Q: A phenylalanine sits on a helix of the target, a bacterial OB-fold nucleic acid binding domain-containing protein. How does the starting nanobody meet it?

Target: MKKSLISLFSMLIMSFSVHATEARIEAYKAPFHVGETVMACGKVAQVSQGKKSQYLNLDKSYPNQTLTILIWNRNLKPFEERFGKLDNLEDQKICVRGKITEYKNKLQIQVSNPQYLRLMK

Starting nanobody: EVQLVESGGGLVQAGGSLRLSCAASGFTVSDYPLYWYRQAPGKQRVVVASILISGMTAYSNSVKGRFTISRDNAKNTVYLQMNSLKPEDTAVYYCARKAEGDDTGIHHWGQGTQVTVSS

Folding the sequences together gives this model.
Amino acid sequence: MKKSLISLFSMLIMSFSVHATEARIEAYKAPFHVGETVMACGKVAQVSQGKKSQYLNLDKSYPNQTLTILIWNRNLKPFEERFGKLDNLEDQKICVRGKITEYKNKLQIQVSNPQYLRLMK
Amino acid sequence: EVQLVESGGGLVQAGGSLRLSCAASGFTVSDYPLYWYRQAPGKQRVVVASILISGMTAYSNSVKGRFTISRDNAKNTVYLQMNSLKPEDTAVYYCARKAEGDDTGIHHWGQGTQVTVSS
């Protein structure tokens, strides 16, 4: 009885966590979800390097991309271990879990761990 | 106090146009992303257009090419120009704003304005 009540309460907590996490969206819907954590999906049109970061630009190349996936160079090694050189992701469909933010008139998701990036072959 | 007041709804023939206005008070429209949602009879409220702080706009597929969101910062007002209206555009239209720092979505709504498109 006591374990069953704890299990039911735990299942309810787990259910809320699973059902309340993130929406899955196509990248072109990103402007509707600014400030939200989502699973955003799109085709990588361009991989480019910044000073301290790598960018995966979805749908179109800079400056017309729908959404930028930003990976800081300090976090890059685990991504390369999983995906190889990030240029290999060009023309591939990916999904990324993270918060959509606006920076300098562009939409982005910063990703610190490869577990939040899924290659959708 | 954040307030959003929609106006400009009405009855219009299919193929016609309407311009909705959303007068904002308690905040500056250029400081927040702003949205137009609509709720058709018996359906959930869905987003149709957005304008970001940068002025970037986006549209749902159902209205892209027909609707235009814009803002007039001097009047603290957001607009929705609706062209080539169809009966399926019949809905209550809502102006909406996100709360500061909120990851859960829209927090501020107007009372809505009815748009009815007759065939």

A: All structures and binding effects here are computed predictions, not measurements. Numbering is sequential along each chain, not by antibody convention.

That residue, target Phe32, touches binder Tyr35 in CDR1, framework Val47, and Ser50 and Ala58 in CDR2. More of CDR2 meets the target between Glu102 and Leu107, while Lys98 in CDR3 forms a salt bridge with target Glu36.

Q: What happens in CDR2 with isoleucine in place of Leu52, arginine in place of Ile53 and glutamine in place of Ser54?

A: The predicted effect is positive, making this variant the parent sequence. Position 52 moves from target Val34 to Glu102 and Leu107. Position 53, previously without a steady partner, gains packing and a backbone hydrogen bond with Glu102. Gln54 bonds to Glu102, as serine did, and also reaches target Lys104 and Asn105. Broader contact probably helps, though no single replacement can be credited.

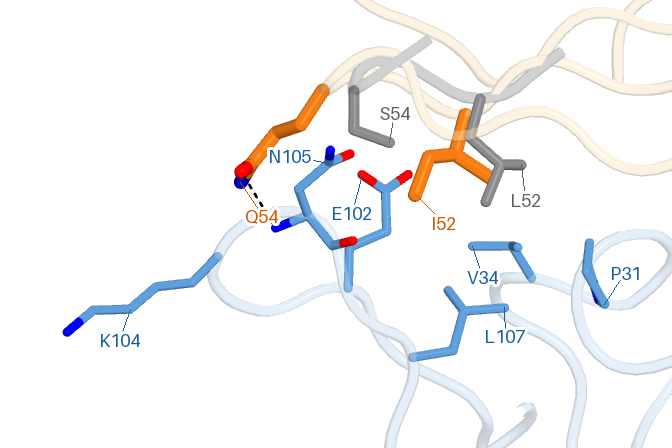
Replacements at 52 and 54, old side chains gray and new orange, with target Glu102, Lys104 and Asn105 in blue. Only one of the repeated predictions is pictured each time, with dashes for its possible hydrogen bonds; some don't hold up in repeat predictions, and the text doesn't count them.

Q: And threonine in place of Asp103 with alanine in place of Ile106, in CDR3?

A: This comes out ahead in the prediction, and both are carried forward. Asp103 hydrogen-bonds to target Gly35 and Thr37, which threonine only grazes, and position 106 has no steady contact either way. Binder Asp102 also loses its salt bridge to target Lys99. The contacts do not explain the gain.

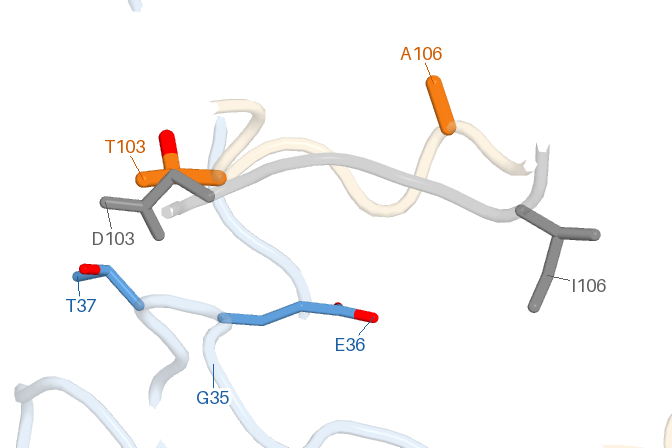
Replacements at 103 and 106, with target Gly35, Glu36 and Thr37.

Q: What about isoleucine in place of Arg53 and serine in place of Gln54?

A: The predicted effect is strongly negative. In the parent sequence, Arg53 now has a salt bridge with target Glu102, which isoleucine cannot form. The shorter serine lacks glutamine's bonds to the backbone of target Lys104 and Asn105, and binder Met56 loses its bond to Asn105. Any of these losses could matter.

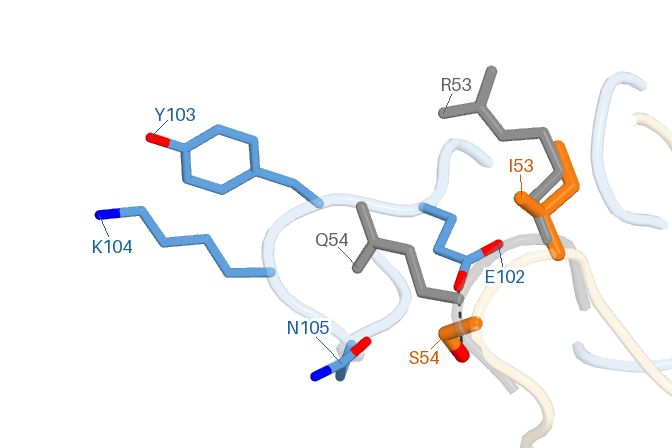
Replacements at 53 and 54 beside target Glu102 through Asn105.

Q: Histidine in place of Gly55, asparagine in place of Met56 and isoleucine in place of Tyr59?

A: The variant comes out far behind, with no reliable placement predicted. Gly55 and Tyr59 only brush the target, whereas Met56 lies against its Pro31 and Leu107. Short, polar asparagine may suit that nonpolar patch poorly, or losing glycine may strain the turn.

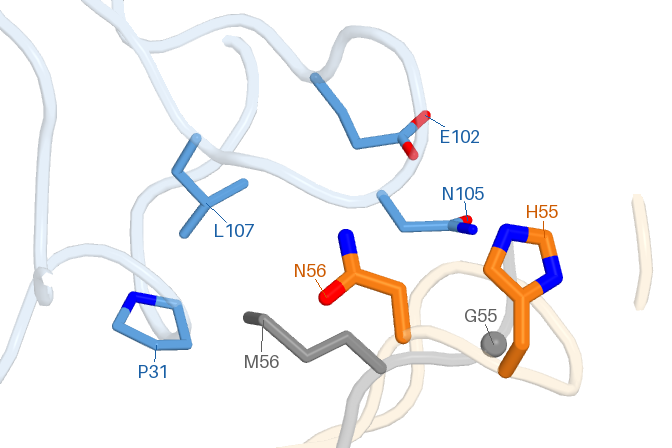
Replacements at 55 and 56 near target Pro31, Asn105 and Leu107.

Q: How about arginine in place of both Tyr35 and Gly55?

A: The predicted effect is large and negative, and the docking becomes uncertain. Tyr35 rests against target Phe32, where a charge is probably unwelcome. Arginine at 55 could also crowd target Asn105, which glycine just skims.

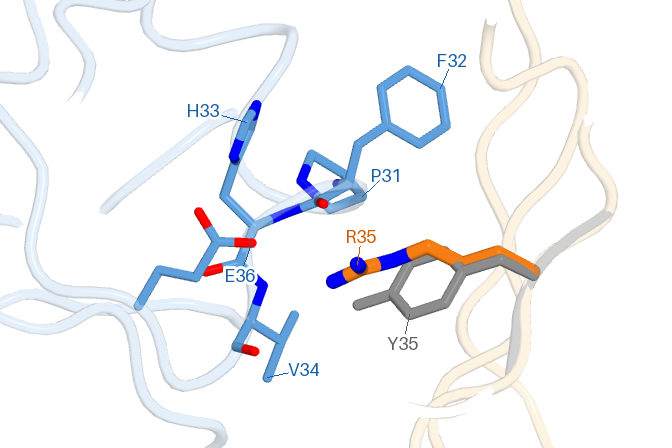
Arginine in place of Tyr35 near target Phe32, with the variant laid onto the parent sequence's pose.

Q: What does leucine in place of Ile52 do alone?

A: It comes out behind in the prediction. Leucine keeps contact with target Glu102 but trades Leu107 for Val34, and binder Arg53 and Gln54 lose their backbone bonds to Glu102. Isoleucine's shape seems to position its neighbours for those bonds.

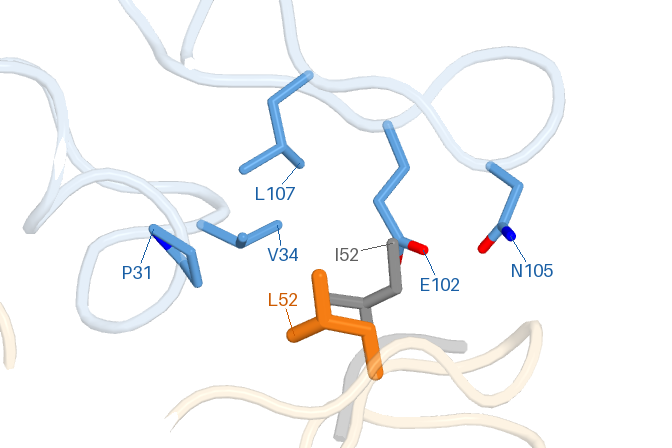
Leucine in place of Ile52 among target Val34, Glu102 and Leu107.

Q: And leucine in place of Ile52 together with histidine in place of Lys98?

A: This falls far behind in the prediction, leaving no dependable pose. Leucine alone costs less, so histidine appears to add harm, plausibly because a shorter, mostly neutral side chain cannot keep lysine's salt bridge to target Glu36.

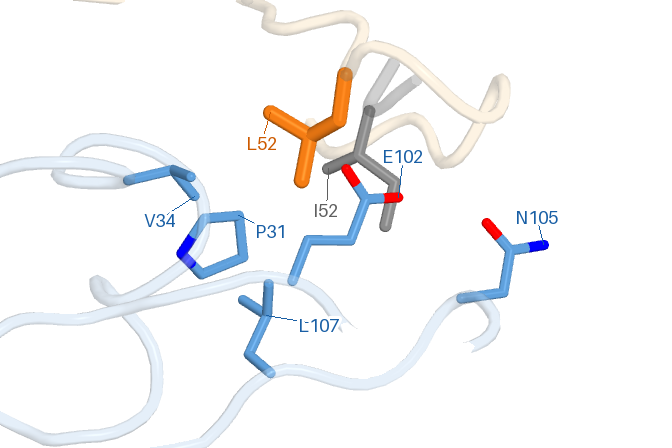
Leucine in place of Ile52, with target Pro31, Val34 and Glu102.

Q: Serine in place of Gln54 and aspartate in place of Thr103?

A: The predicted effect is negative. Serine still touches target Asn105 but lacks glutamine's bonds to that loop, and binder Arg53 and Met56 each lose a backbone bond. Position 103 stays marginal, so the contacts point toward 54 without isolating it.

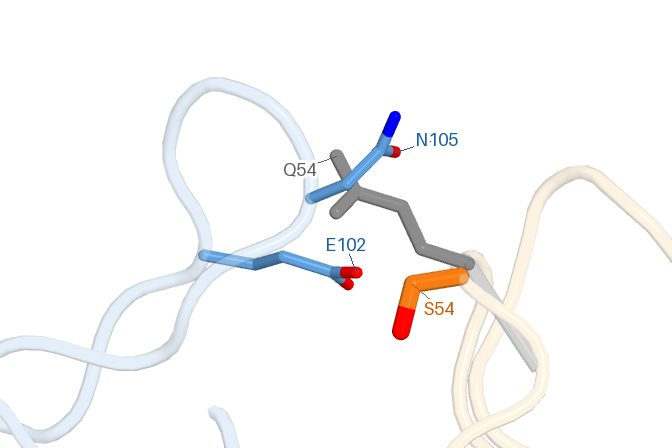
Serine in place of Gln54 near target Glu102 and Asn105, with the old binder laid onto the new pose.

Q: Suppose those same two replacements come with phenylalanine in place of the binder's His107?

A: That also comes out behind the parent sequence in the prediction. The pose shifts, and positions 54 and 56 again lose their bonds to the target loop. Neither side chain at binder position 107, in CDR3, makes steady contact.

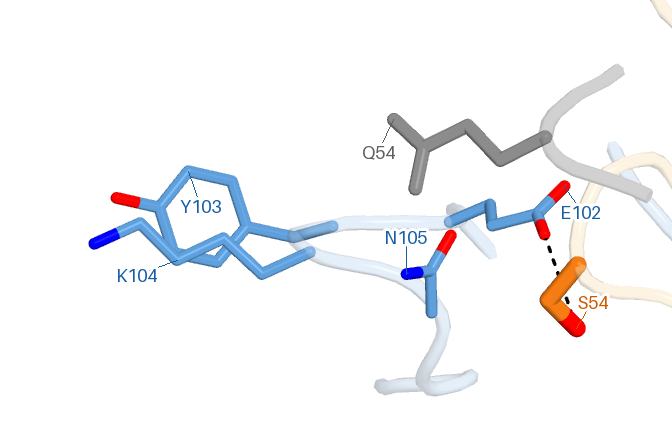
Serine in place of Gln54 beside target Glu102 through Asn105.

Q: What of asparagine in place of Arg53, arginine in place of Gln54 and histidine in place of Lys98?

A: The predicted effect is sharply negative, and no convincing complex emerges. The salt-bridge partners of target Glu102 and Glu36 both go, along with the loop-binding glutamine. A positive charge at 54 apparently cannot compensate.

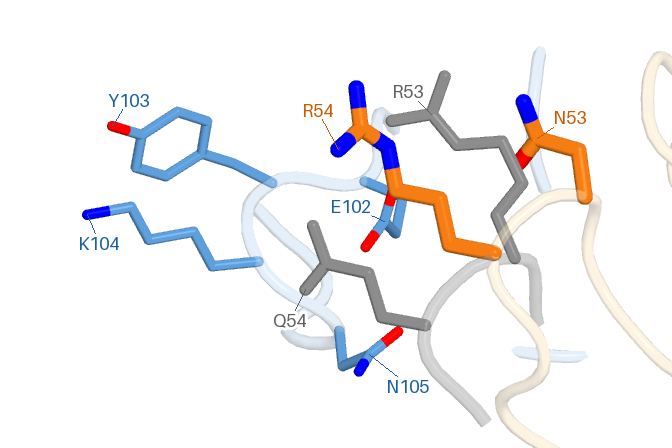
Replacements at 53 and 54, with target Glu102, Lys104 and Asn105.

Q: Isoleucine in place of Ser50 and leucine in place of Arg53?

A: The prediction puts this far behind and cannot place it with confidence. Ser50 sits against target Phe32 and hydrogen-bonds to the backbone of Pro31. Isoleucine is bulkier and has no hydroxyl, while leucine cannot pair with target Glu102's charge. Either could be responsible.

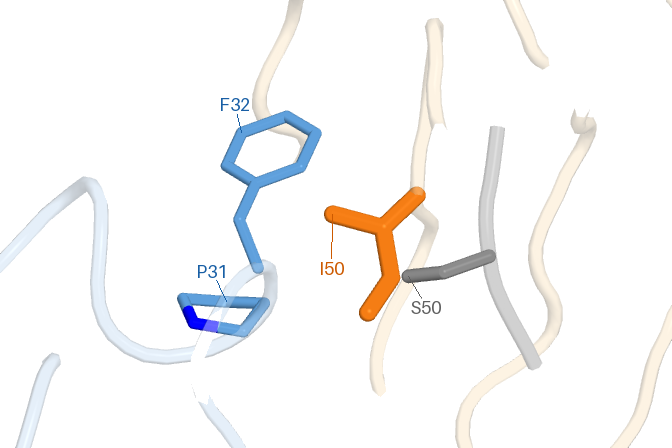
Isoleucine in place of Ser50 beside target Pro31 and Phe32.

Q: How does arginine in place of Ile52 fare?

A: Its predicted effect is negative. Arginine keeps the packing, and adds a salt bridge to target Glu102 and a bond to Asn105's backbone. However, binder Arg53 and Gln54 lose their backbone bonds to Glu102, and Arg53 its packing there. The new contacts seem worth less than those displaced.

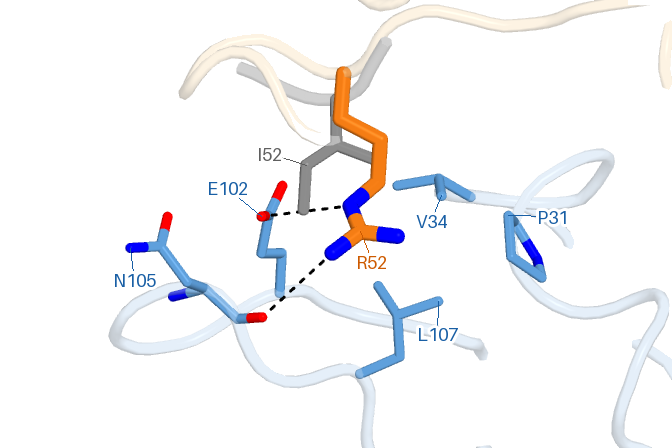
Arginine in place of Ile52 near target Glu102, Asn105 and Leu107.

Q: Leucine in place of Ser50, threonine in place of Gly55 and tryptophan in place of Tyr59?

A: This variant lands far behind in the prediction, its position unresolved. All three add bulk, near target Phe32 or Asn105, and leucine lacks the hydroxyl suited to bonding with target Pro31. Crowding is a plausible cause.

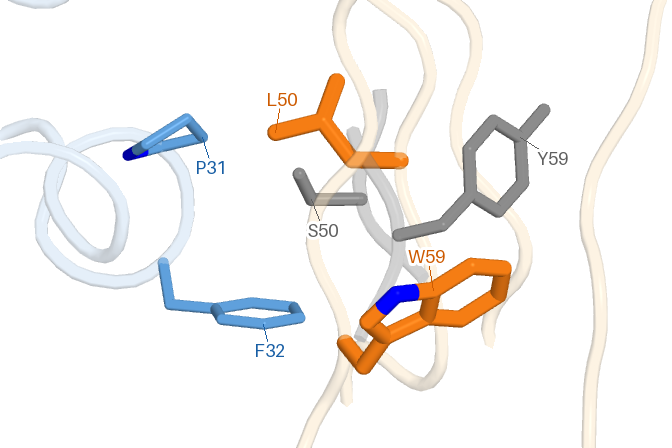
Replacements at 50 and 59 beside target Pro31 and Phe32.

Q: And asparagine in place of Ile52?

A: The predicted effect is strongly negative, with no trustworthy pose. Isoleucine lies against target Glu102 and Leu107. Asparagine is roughly similar in size but polar, suggesting that this spot needs nonpolar surface.

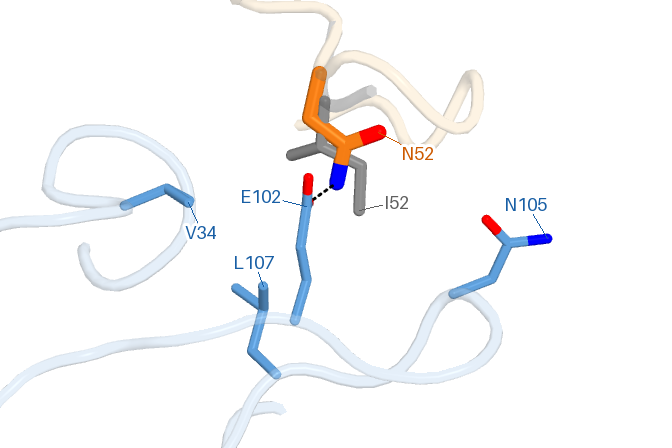
Asparagine in place of Ile52 among target Val34, Glu102 and Leu107.

Q: Phenylalanine in place of Tyr35 with histidine in place of Arg53?

A: The pair comes out far behind, and the predicted arrangement is uncertain. Phenylalanine retains a ring that could meet target Phe32, whereas histidine lacks arginine's reach and dependable charge for Glu102. Position 53 is the likelier cause, though it is not isolated.

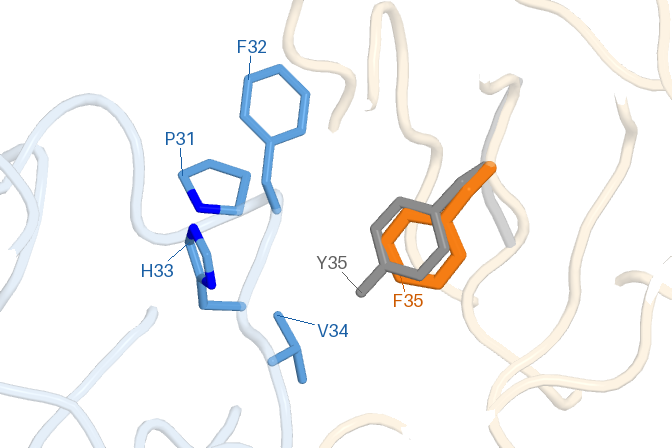
Phenylalanine in place of Tyr35 beside target Pro31 through Val34.

Q: What about valine in place of Ile52?

A: A large negative effect is predicted. Valine, one carbon smaller, keeps contact with target Glu102 but loses Leu107. It branches like isoleucine, so reach appears to matter as well as shape.

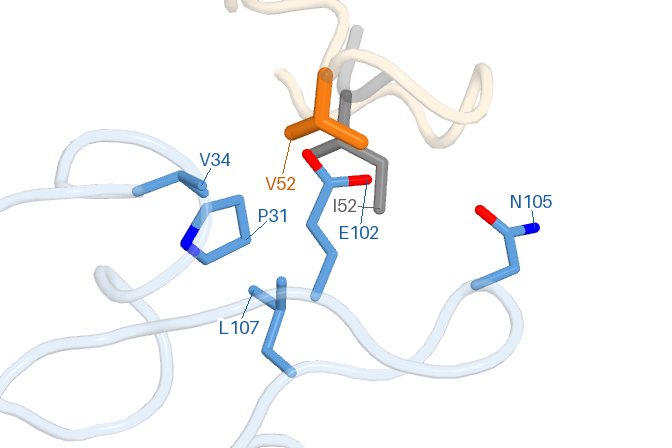
Valine in place of Ile52 near target Glu102 and Leu107.

Q: Threonine in place of Arg53 and asparagine in place of Lys98?

A: This ends up far behind in the prediction, without a settled pose. Two long, positive side chains become short and neutral, presumably leaving target Glu102 and Glu36 without charge partners.

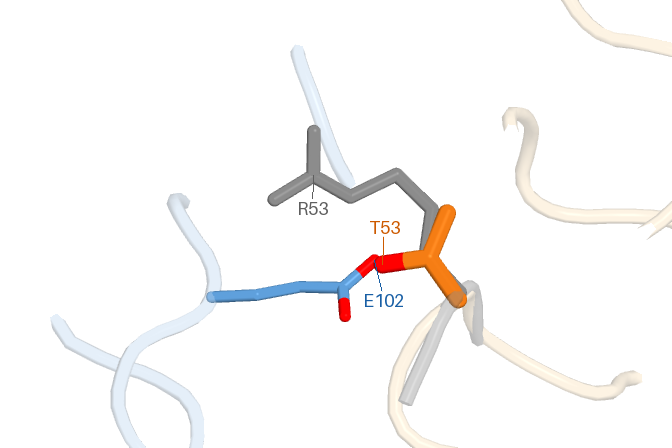
Threonine in place of Arg53 near target Glu102, with the variant laid onto the parent sequence's pose.

Q: And leucine in place of Tyr35?

A: The predicted effect is positive, and leucine joins the parent sequence. Both side chains rest against target Phe32, so the contacts do not explain the difference. The smaller, nonpolar leucine may simply fit the ring better.

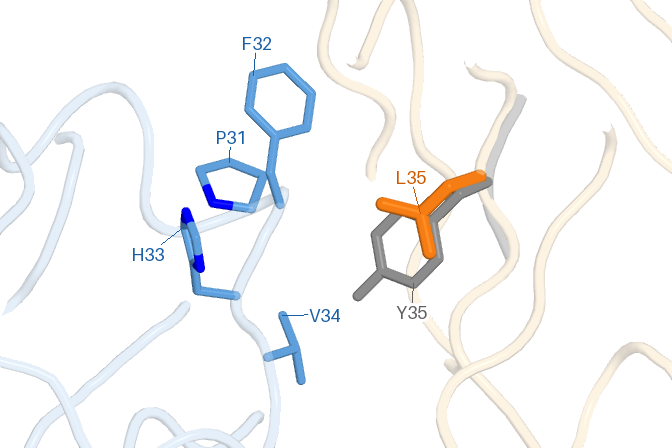
Leucine in place of Tyr35 beside target Pro31 through Val34.

Q: Which design is best overall?

A: The variant carrying Leu35, Ile52, Arg53, Gln54, Thr103 and Ala106. It comes out far ahead of the start in the prediction, with moderate confidence in its interface.

Final nanobody: EVQLVESGGGLVQAGGSLRLSCAASGFTVSDYPLLWYRQAPGKQRVVVASIIRQGMTAYSNSVKGRFTISRDNAKNTVYLQMNSLKPEDTAVYYCARKAEGDTTGAHHWGQGTQVTVSS

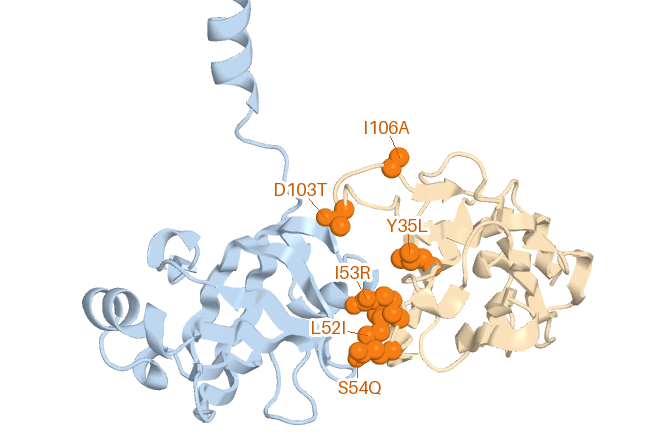
The final complex, target pale blue and binder pale orange, with side chains that differ from the start as orange spheres.

Q: What does this target want from a binder?

A: The predictions favor nonpolar cover for target Pro31 and Phe32, from binder Leu35, Val47, Met56 and Ala58, with a small, hydrogen-bonding Ser50. They favor isoleucine at 52 over leucine, arginine, valine and asparagine. They also favor long, positive side chains at 53 and 98 for target Glu102 and Glu36, and glutamine at 54 for the backbone of target Lys104 and Asn105.

They disfavor removing those charges, shortening 54, charging 35 or adding bulk at 50 and 55, although that evidence comes from combined replacements.